# Reading a minibinder's interface with a phosphotriesterase

The starting design is a 72-residue minibinder that lays two helices against its target, a phosphotriesterase from an unclassified Lactobacillus.

Target sequence: MRQFKFRDWGTKPRTMLRFIKPGDIFSFQIEDNLFGFGQIIADSMMGHSAEIFDYFNSSPEISKDNIIGAKRLISPIILDSYTLFDNKLEGDWRIIGHEENYKPKDVDGFFFKYGDPISKKVDLLGSVTSTNAKEAEKYPYYTSQSDHDIKNLIQLQSLENGTNN

Starting design: SVDAMVKDFFMRLDTYKKQRAKKLERYKKEGVGGKEAKKNRISARYVDKKFIKSLKKYARENGLDFLLKKLN

The two are predicted to dock like this:
């Protein structure tokens, strides 16, 4: 049974990077009355791998039922978590909860590529295997995403979803 | 081998730096280059520190005393 602890948006406006851990629940402000949410999957050399939920709210509040029922809005990404949560240089991103005894799910098959030419891939949990440029055409590059980058990805996904109207 | 693993860490860092350079150029075209450039410099310094920390962790986990001495 998945169990969560939550705290108010205002309780901890900053989290030092060493205290961010797998299973942490975060919220980020998109507009005055629009907040997104996600979960930290694992530590990464560039920050933290994470998923962004397809759930949005007018306040920075999310329930256990919302998290369990949510799907990933976009493929998992690597957050520039230092500038988002610790130094607070980009947007307003805050840790608002934590999943007890967190076990990452649906992590197989997601990779980030690197090399020149492309020769390696790393999964969400940090395991490295070989690849080549052809296989890796579908994989994103091994880099972190800023507040600006993530909001652009969300906007792009909303446009794609809107074409199904 | 140790040489291969160290090369792997630098390959990851190299790809990261190239992708950040591309992002900086995009930000300039979008008219947000000044503010984003400052944020990028601070983030890049932190990533360099985290890269060294990760390499030290790898060295400790694999008993690579010579590498630990070089990184300190």
């Amino acid at each position: 049974m998945r169990q969560f602890k939550f705290r108010d948006w205002g309780t901890k406006p900053r989290t030092m990077l060493r205290f961010i851990k797998p299973g942490d629940i975060f919220s980020f402000q998109i507009e005055d009355n629009l907040f997104g949410f996600g979960q930290i999957i694992a530590d990464s050399m560039m920050g933290h791998s994470a998923e962004i939920f397809d759930y949005f709210n007018s306040s920075p509040e999310i329930s256990k039922d919302n998290i369990i029922g949510a799907k990933r809005l976009i493929s998992p990404i690597i957050l520039d978590s230092y500038t988002l949560f610790d130094n607070k240089l980009e947007g307003d991103w805050r840790i608002i909860g934590h999943e007890e005894n967190y076990k990452p799910k649906d992590v197989d098959g997601f990779f980030f590529k690197y090399g020149d030419p492309i020769s390696k891939k790393v999964d969400l949990l940090g395991s490295v295997t070989s690849t080549n440029a052809k296989e890796a055409e579908k994989y994103p590059y091994y880099t972190s995403q800023s507040d600006h980058d993530i909001k652009n990805l969300i906007q792009l996904q909303s446009l794609e979803n809107g074409t199904n109207n | 081998s140790v040489d291969a693993m160290v090369k792997d860490f630098f390959m990851r860092l190299d790809t990261y730096k190239k992708q950040r350079a591309k992002k900086l150029e995009r930000y300039k075209k979008e008219g947000v280059g000044g503010k984003e450039a400052k944020k990028n410099r601070i983030s890049a310094r932190y990533v360099d520190k985290k890269f060294i920390k990760s390499l030290k962790k790898y060295a400790r986990e694999n008993g690579l005393d010579f590498l630990l001495k070089k990184l300190n």

Helix 1 runs from target Y114 past Y141 and T143 to H148 and D149. Helix 2 lies along target D80, Y82 and L89, and both helices meet target M45 and M46. Every structure and outcome here is a computed prediction, untested by experiment.

Each trial is compared with the parent, the best design so far. Residues belong to the binder unless introduced as the target's.

## Trial 1: K50->E

Problem: What does reversing a charge on helix 2 with K50->E do?

Solution: Predicted affinity is far lower. K50 forms a salt bridge with target D43, hydrogen-bonds to the target S44 backbone and rests against target M45. Glutamate touches only target Y82, and the pose shifts. An acid probably suits neither the nearby carboxylate nor the backbone carbonyls.

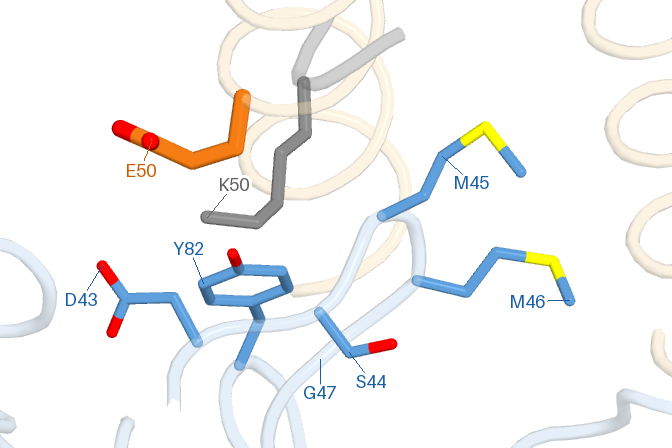
K50->E near target D43, S44, M45 and Y82, with the old side chain gray, the new one orange and target residues blue. In every panel, a dashed line is a polar contact in that particular model; only those that persist from model to model count as bonds in the text.

## Trial 2: K50->N

Problem: How does the neutral substitution K50->N compare with the parent?

Solution: It ranks worse. In a shifted pose, asparagine touches target L17 and bonds to the target G47 backbone, giving up all of lysine's contacts. Length and positive charge may both matter here.

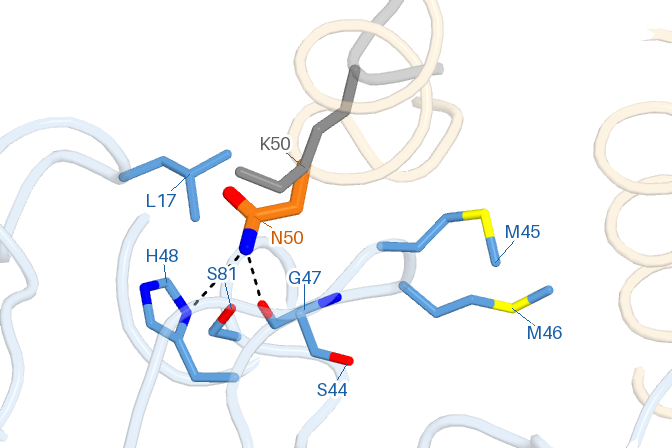
K50->N beside target L17, S44, M45 and G47.

## Trial 3: E30->K

Problem: What follows from E30->K, late in helix 1?

Solution: Predicted affinity is about the same, and the parent stays. The hydrogen bond to target H148 disappears and the pose shifts, so that bond seems dispensable, or is offset by new contacts elsewhere.

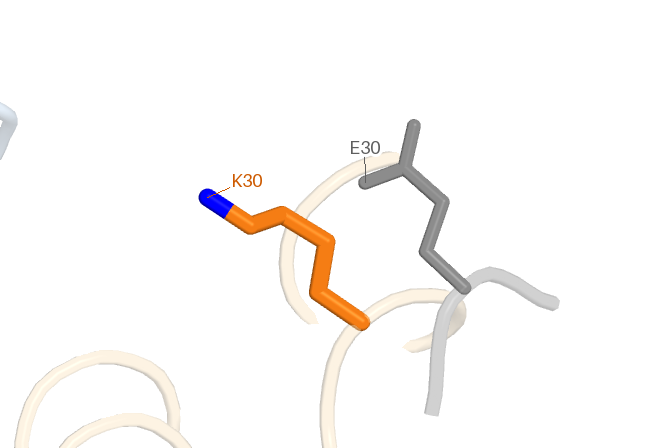
E30->K, with the old binder laid onto the new pose and no target residue near enough to draw.

## Trial 4: Y46->D

Problem: How does Y46->D, an acid for a ring on helix 2, fare?

Solution: The design is predicted to bind more weakly. Tyrosine lies against target L17 and Y82. Aspartate hydrogen-bonds to target Y82 but leaves the leucine, and the binder shifts. The new bond apparently cannot replace a broad nonpolar surface.

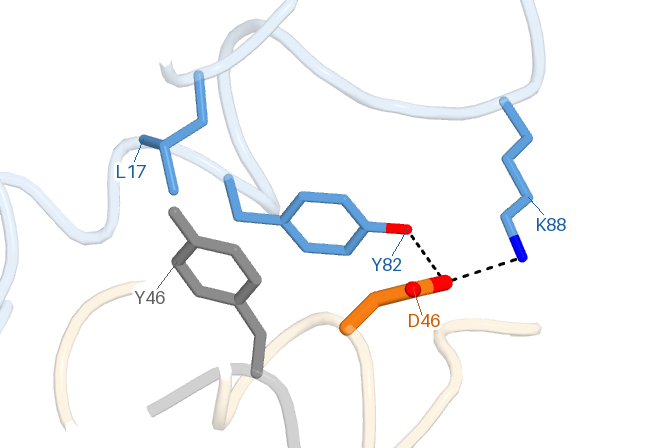
Y46->D among target L17, Y82 and K88.

## Trial 5: K23->T and I42->V

Problem: What happens when K23->T and I42->V shorten a side chain on each helix?

Solution: The pair is predicted to impair binding. Position 23 loses its salt bridge to target D149 and its bond to the target S44-distant S144 backbone, while position 42 loses target L89. Neither new residue makes a steady contact, and either could be responsible.

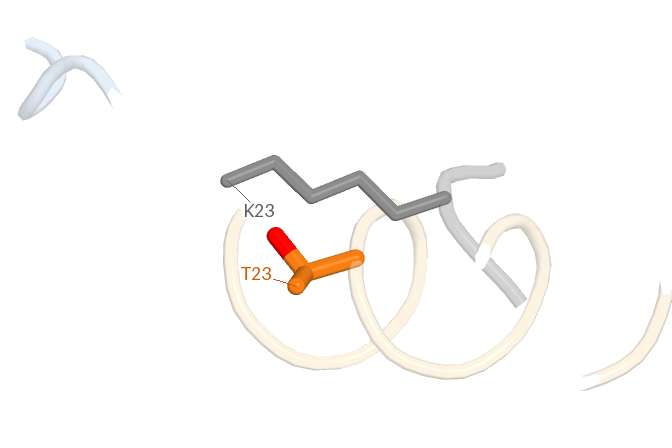
K23->T, with the old binder overlaid on the new pose and no target residue within drawing range.

## Trial 6: R12->M and N40->F

Problem: What comes of two nonpolar substitutions, R12->M on helix 1 and N40->F on helix 2?

Solution: This design is predicted to bind more tightly and becomes the parent. Methionine keeps arginine's contacts with target M45, Y114 and Y142 and adds target M46. An uncharged chain plausibly suits this greasy patch. Position 40 has no steady contact before or after, but its contribution cannot be separated out.

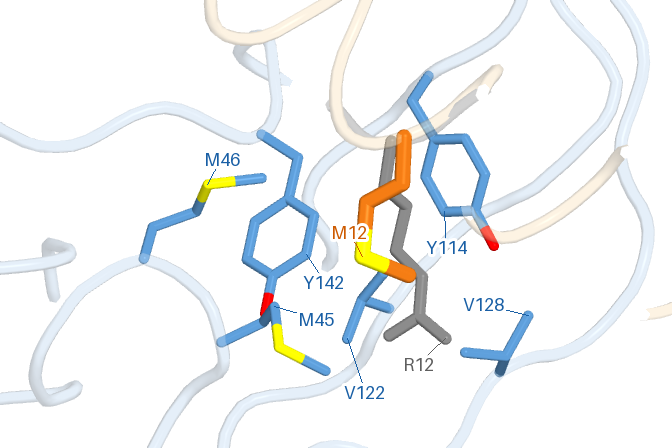
R12->M among target M45, M46, Y114 and Y142.

## Trial 7: Y27->H and V47->I

Problem: How do Y27->H on helix 1 and V47->I on helix 2 affect the design?

Solution: Predicted affinity is higher, and both are carried forward. Histidine stays against target H148, though tyrosine's hydrogen bonds to target S146 and D149 go. Isoleucine settles onto target M46, which valine only grazes. Its extra carbon may fill a gap, but neither substitution is tested alone.

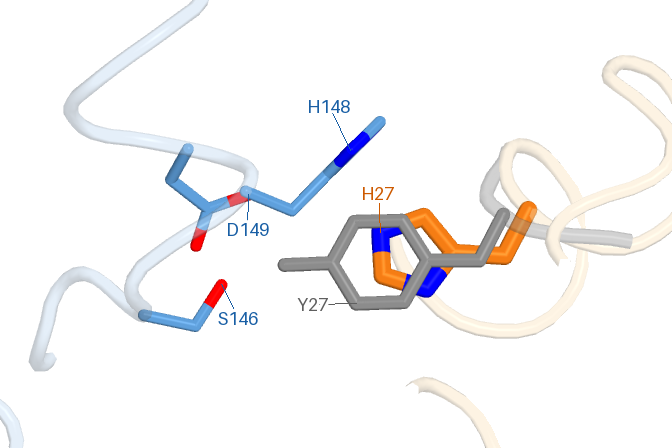
Y27->H beside target S146, H148 and D149.

## Trial 8: Y16->F, K23->Q, I42->K and D48->I

Problem: What results from Y16->F and K23->Q on helix 1, with I42->K and D48->I on helix 2?

Solution: The combination ranks better and becomes the parent. Q23 trades lysine's salt bridge for hydrogen bonds to target T143 and D149, keeping the bond to the target S144 backbone. Polar reach may therefore matter more than charge here.

F16 stays on target M46, K42 keeps target Y82 while losing T83 and L89, and position 48 still makes no steady contact. The unchanged R20 gains a salt bridge to target D80 and a hydrogen bond to target S144. Credit belongs to the whole set.

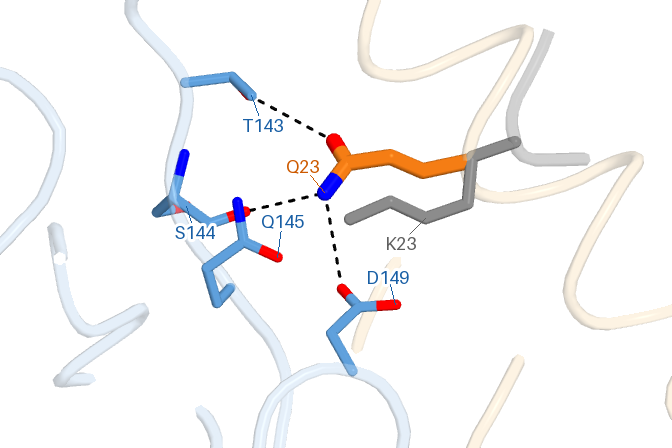
K23->Q beside target T143, S144 and D149.

## Trial 9: F40->L and K50->R

Problem: Where do F40->L and K50->R, both on helix 2, leave the design?

Solution: It ranks about level, so the parent stays. F40 by now touches target D80 and S146, and leucine keeps only the serine. Arginine bonds to the target S44 backbone and pairs with target D43. This fits a preference for a long cation at position 50, although the two effects could cancel.

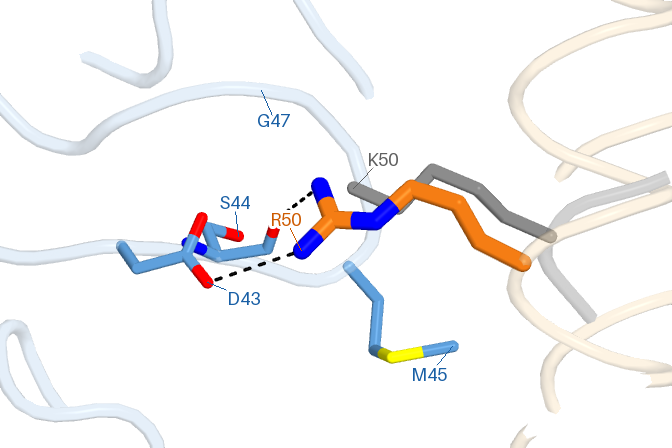
K50->R near target D43, S44 and M45.

## Trial 10: F51->N

Problem: What does F51->N, a small amide for a ring on helix 2, do?

Solution: It is predicted to improve binding and is kept. Phenylalanine leans on target M45 and M46. Asparagine still touches target M45 and also hydrogen-bonds to its backbone, while binder F9 and M12 regain contact with that methionine. The directional bond may help seat both helices.

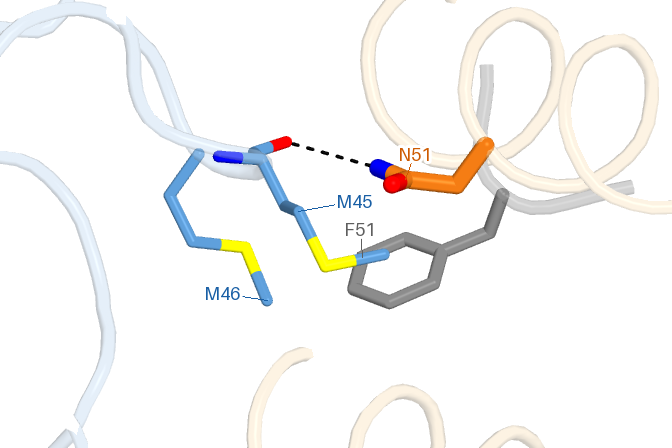
F51->N beside target M45 and M46.

## Trial 11: Q23->A, V32->I, F40->D and N51->F

Problem: How do Q23->A, V32->I, F40->D and N51->F act together?

Solution: The design is far less likely to bind, by the model. Positions 23 and 51 lose their hydrogen bonds, and D40 puts a negative charge beside target D80, where repulsion is likely. Position 32, in the loop, still touches target H148. Only position 51 has been tested alone, so the blame cannot be apportioned.

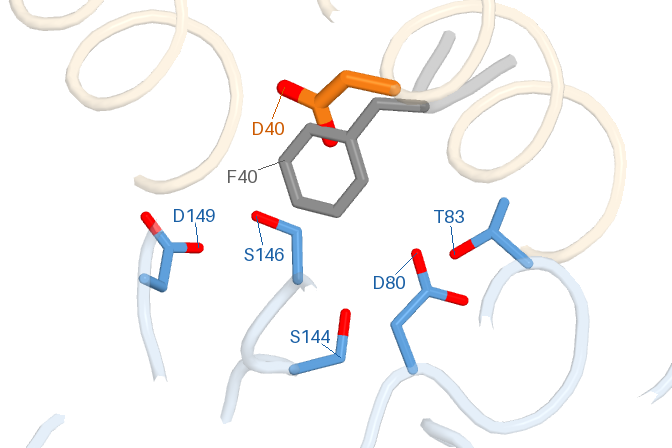
F40->D near target D80, T83 and S146.

## Trial 12: M11->A

Problem: What is the effect of trimming a helix 1 side chain with M11->A?

Solution: Predicted affinity hardly moves, and the parent is retained. Methionine lies against target Y114 and G115, whereas alanine only brushes them. That packing seems to contribute little.

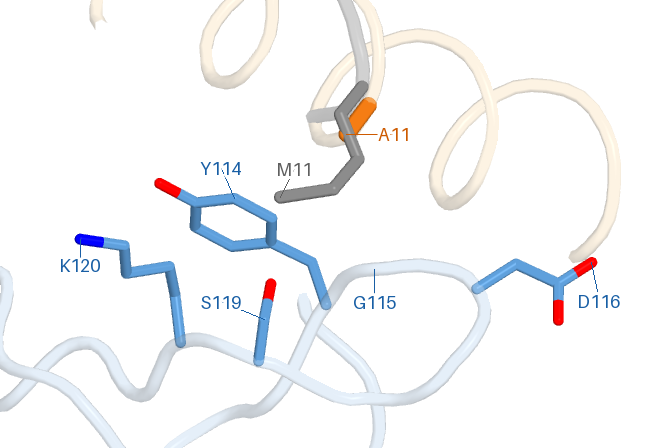
M11->A near target Y114 and G115.

## Trial 13: M12->L

Problem: How does a branched chain, M12->L, fare next door?

Solution: The ranking is essentially unchanged, and M12 stays. Leucine meets the same target residues, M45, M46, Y114 and Y142, suggesting that this patch accepts either nonpolar shape.

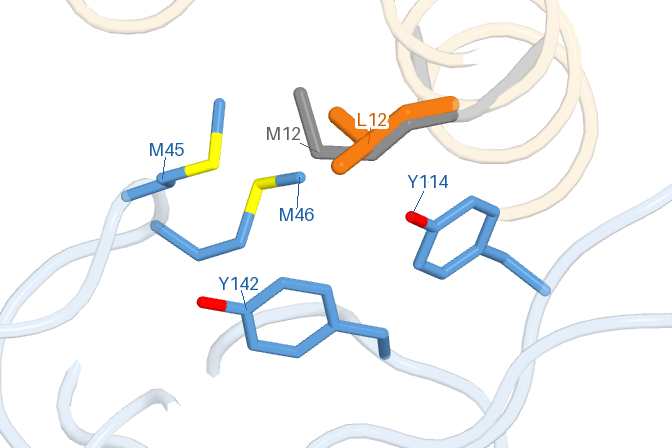
M12->L among target M45, M46, Y114 and Y142.

## Trial 14: A4->E, Q23->A, H27->Y and N51->F

Problem: What comes of combining A4->E, Q23->A, H27->Y and N51->F?

Solution: Binding is predicted to be much weaker. Position 4 makes no steady contact either way, and Y27 adds a hydrogen bond to target S146. But A23 abandons target T143, S144 and D149, and F51 cannot bond to the target M45 backbone. Trial 11 shares those two losses, making them the likeliest causes.

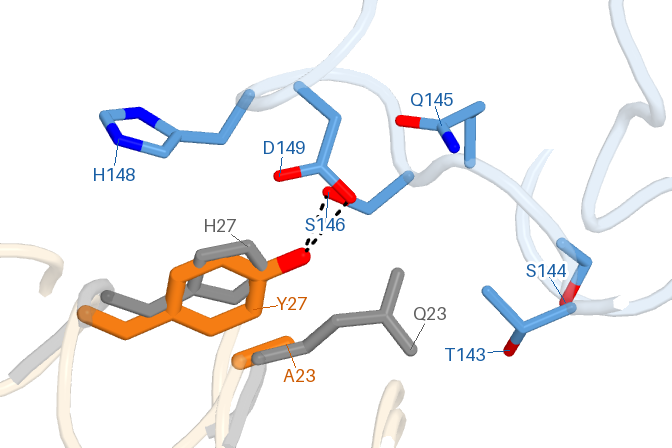
H27->Y and Q23->A near target T143, S144, S146, H148 and D149.

## Trial 15: R20->K, H27->Y, S43->H and N51->H

Problem: How does the design respond to R20->K, H27->Y, S43->H and N51->H?

Solution: It ranks far worse. The model cannot place this binder reliably, so there are no new contacts to explain the result. In the parent, R20 and S43 both engage target D80, H27 meets target H148 and D149, and N51 bonds to target M45. Disturbing several of these together may unseat it.

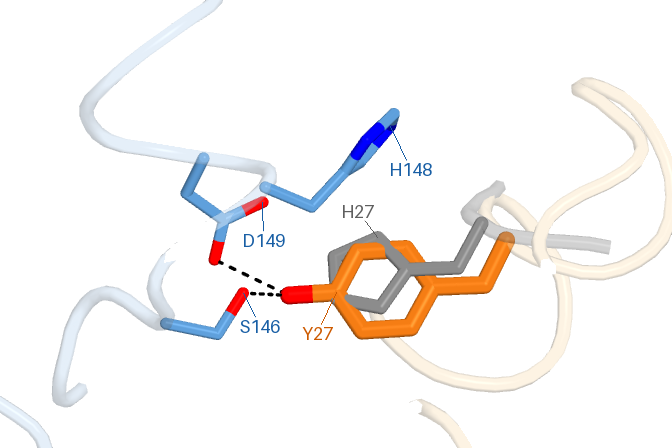
H27->Y with target S146, H148 and D149.

## Trial 16: M11->F, K39->R, I47->A and K50->M

Problem: What do M11->F, K39->R, I47->A and K50->M do as a set?

Solution: They are predicted to impair binding greatly. R39 gains backbone bonds to target Y82 and D86, but F11 loses steady contact, A47 leaves target M46, and M50 cannot bond to the backbone of target S44 and M45. Binder D8 also loses target Y114 and K120. The loss at position 50 echoes earlier trials, though it is not isolated here.

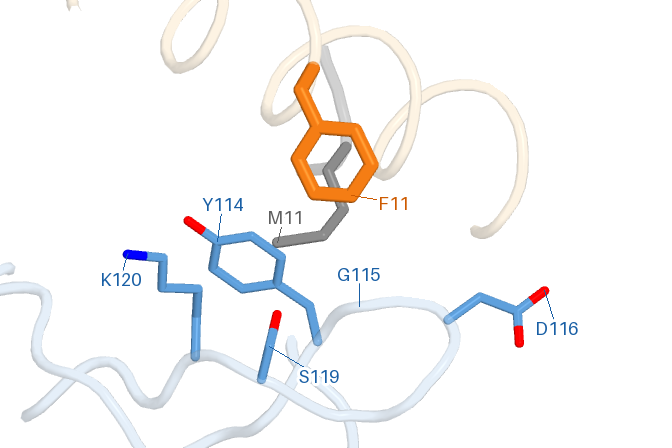
M11->F near target Y114, G115 and K120.

## Trial 17: D8->Q, M11->A, Q19->M and F40->R

Problem: Where do D8->Q, M11->A, Q19->M and F40->R take the design?

Solution: Predicted affinity is much lower. Q8 leaves target Y114 and bonds to target S119, M19 keeps target Y141 and T143, and R40 gains a salt bridge with target D80. A11 again only skims target Y114, which alone makes little difference. Losing both contacts with that tyrosine may matter, but the cause remains unclear.

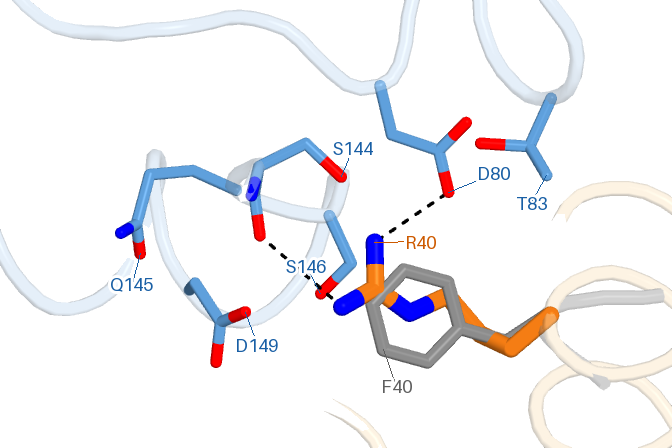
F40->R near target D80 and S146.

## Trial 18: K18->Q

Problem: What follows when K18->Q removes a charge from helix 1?

Solution: The design is about as likely to bind, by the model, and the parent stays. The salt bridge with target D116 dwindles to a glancing contact. Such pairs often add little when water competes for both charges, which may apply here.

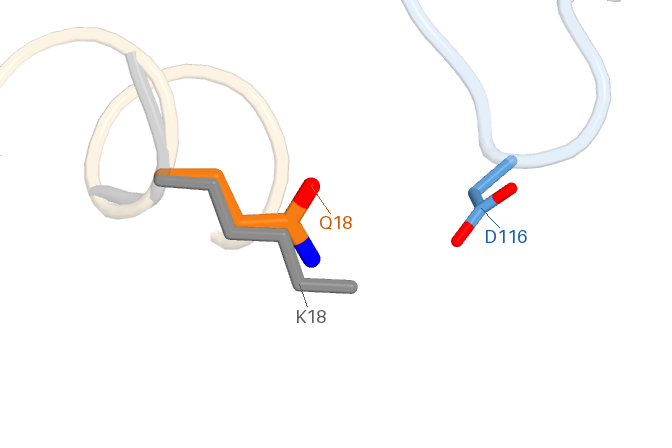
K18->Q beside target D116.

## Trial 19: F16->E and K39->L

Problem: How do F16->E on helix 1 and K39->L on helix 2 fare?

Solution: The pair ranks worse. E16 still touches target M46 and hydrogen-bonds to target T143, while L39 meets target L89 in place of lysine's faint contacts. Putting a charge against methionine where a ring used to lie is probably costly, although neither substitution is isolated.

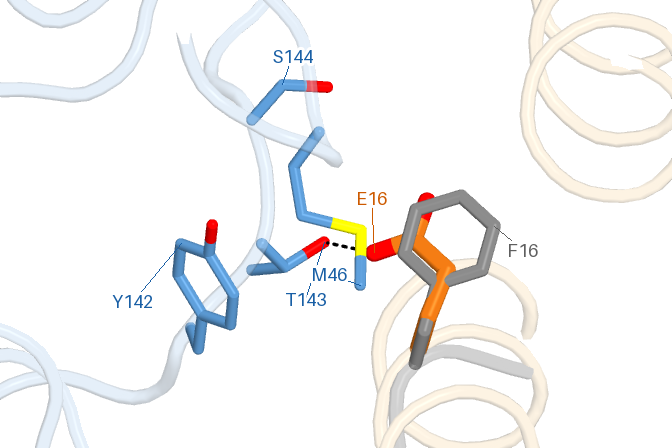
F16->E near target M46, Y142 and T143.

## The resulting design

The overall best is the design from trial 10, which ranks far better than the start and has a confidently predicted interface. It carries R12->M, Y16->F, K23->Q, Y27->H, N40->F, I42->K, V47->I, D48->I and F51->N.

Final sequence: SVDAMVKDFFMMLDTFKKQRAKQLERHKKEGVGGKEAKKFRKSARYIIKKNIKSLKKYARENGLDFLLKKLN

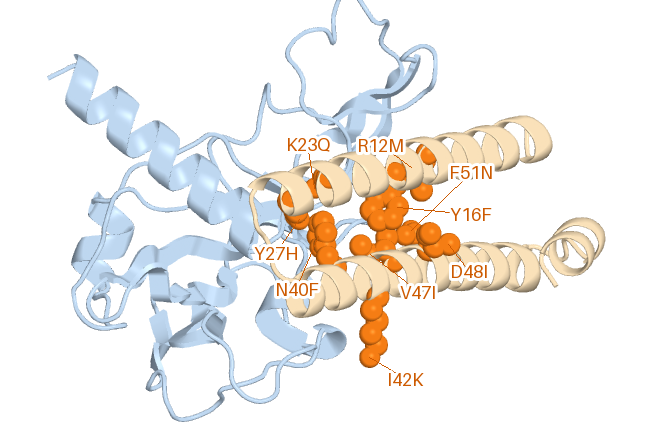
The whole final complex, with the target pale blue, the binder pale orange and side chains that differ from the start as orange spheres.

## What this target wants from a binder

The predictions favor nonpolar cover around target M45 and M46: methionine or leucine at binder position 12, with F16 and I47, though these arrive in combined substitutions. They also favor keeping the ring of Y46 against target L17 and Y82.

Around that patch, they favor well-placed hydrogen bonds. Asparagine at 51, the only improvement shown in isolation, bonds to the target M45 backbone, and lysine or arginine at 50 reaches the target S44 backbone. With less direct support, Q23 links target T143, S144 and D149, R20 and S43 hold target D80, and D8 holds target Y114.

Alanine at 11, glutamine at 18 and lysine at 30 are tolerated. The predictions argue against acids at 46 and 50 and asparagine at 50. On the weaker evidence of combined substitutions, they also disfavor acids at 16 and 40 and short side chains at 23.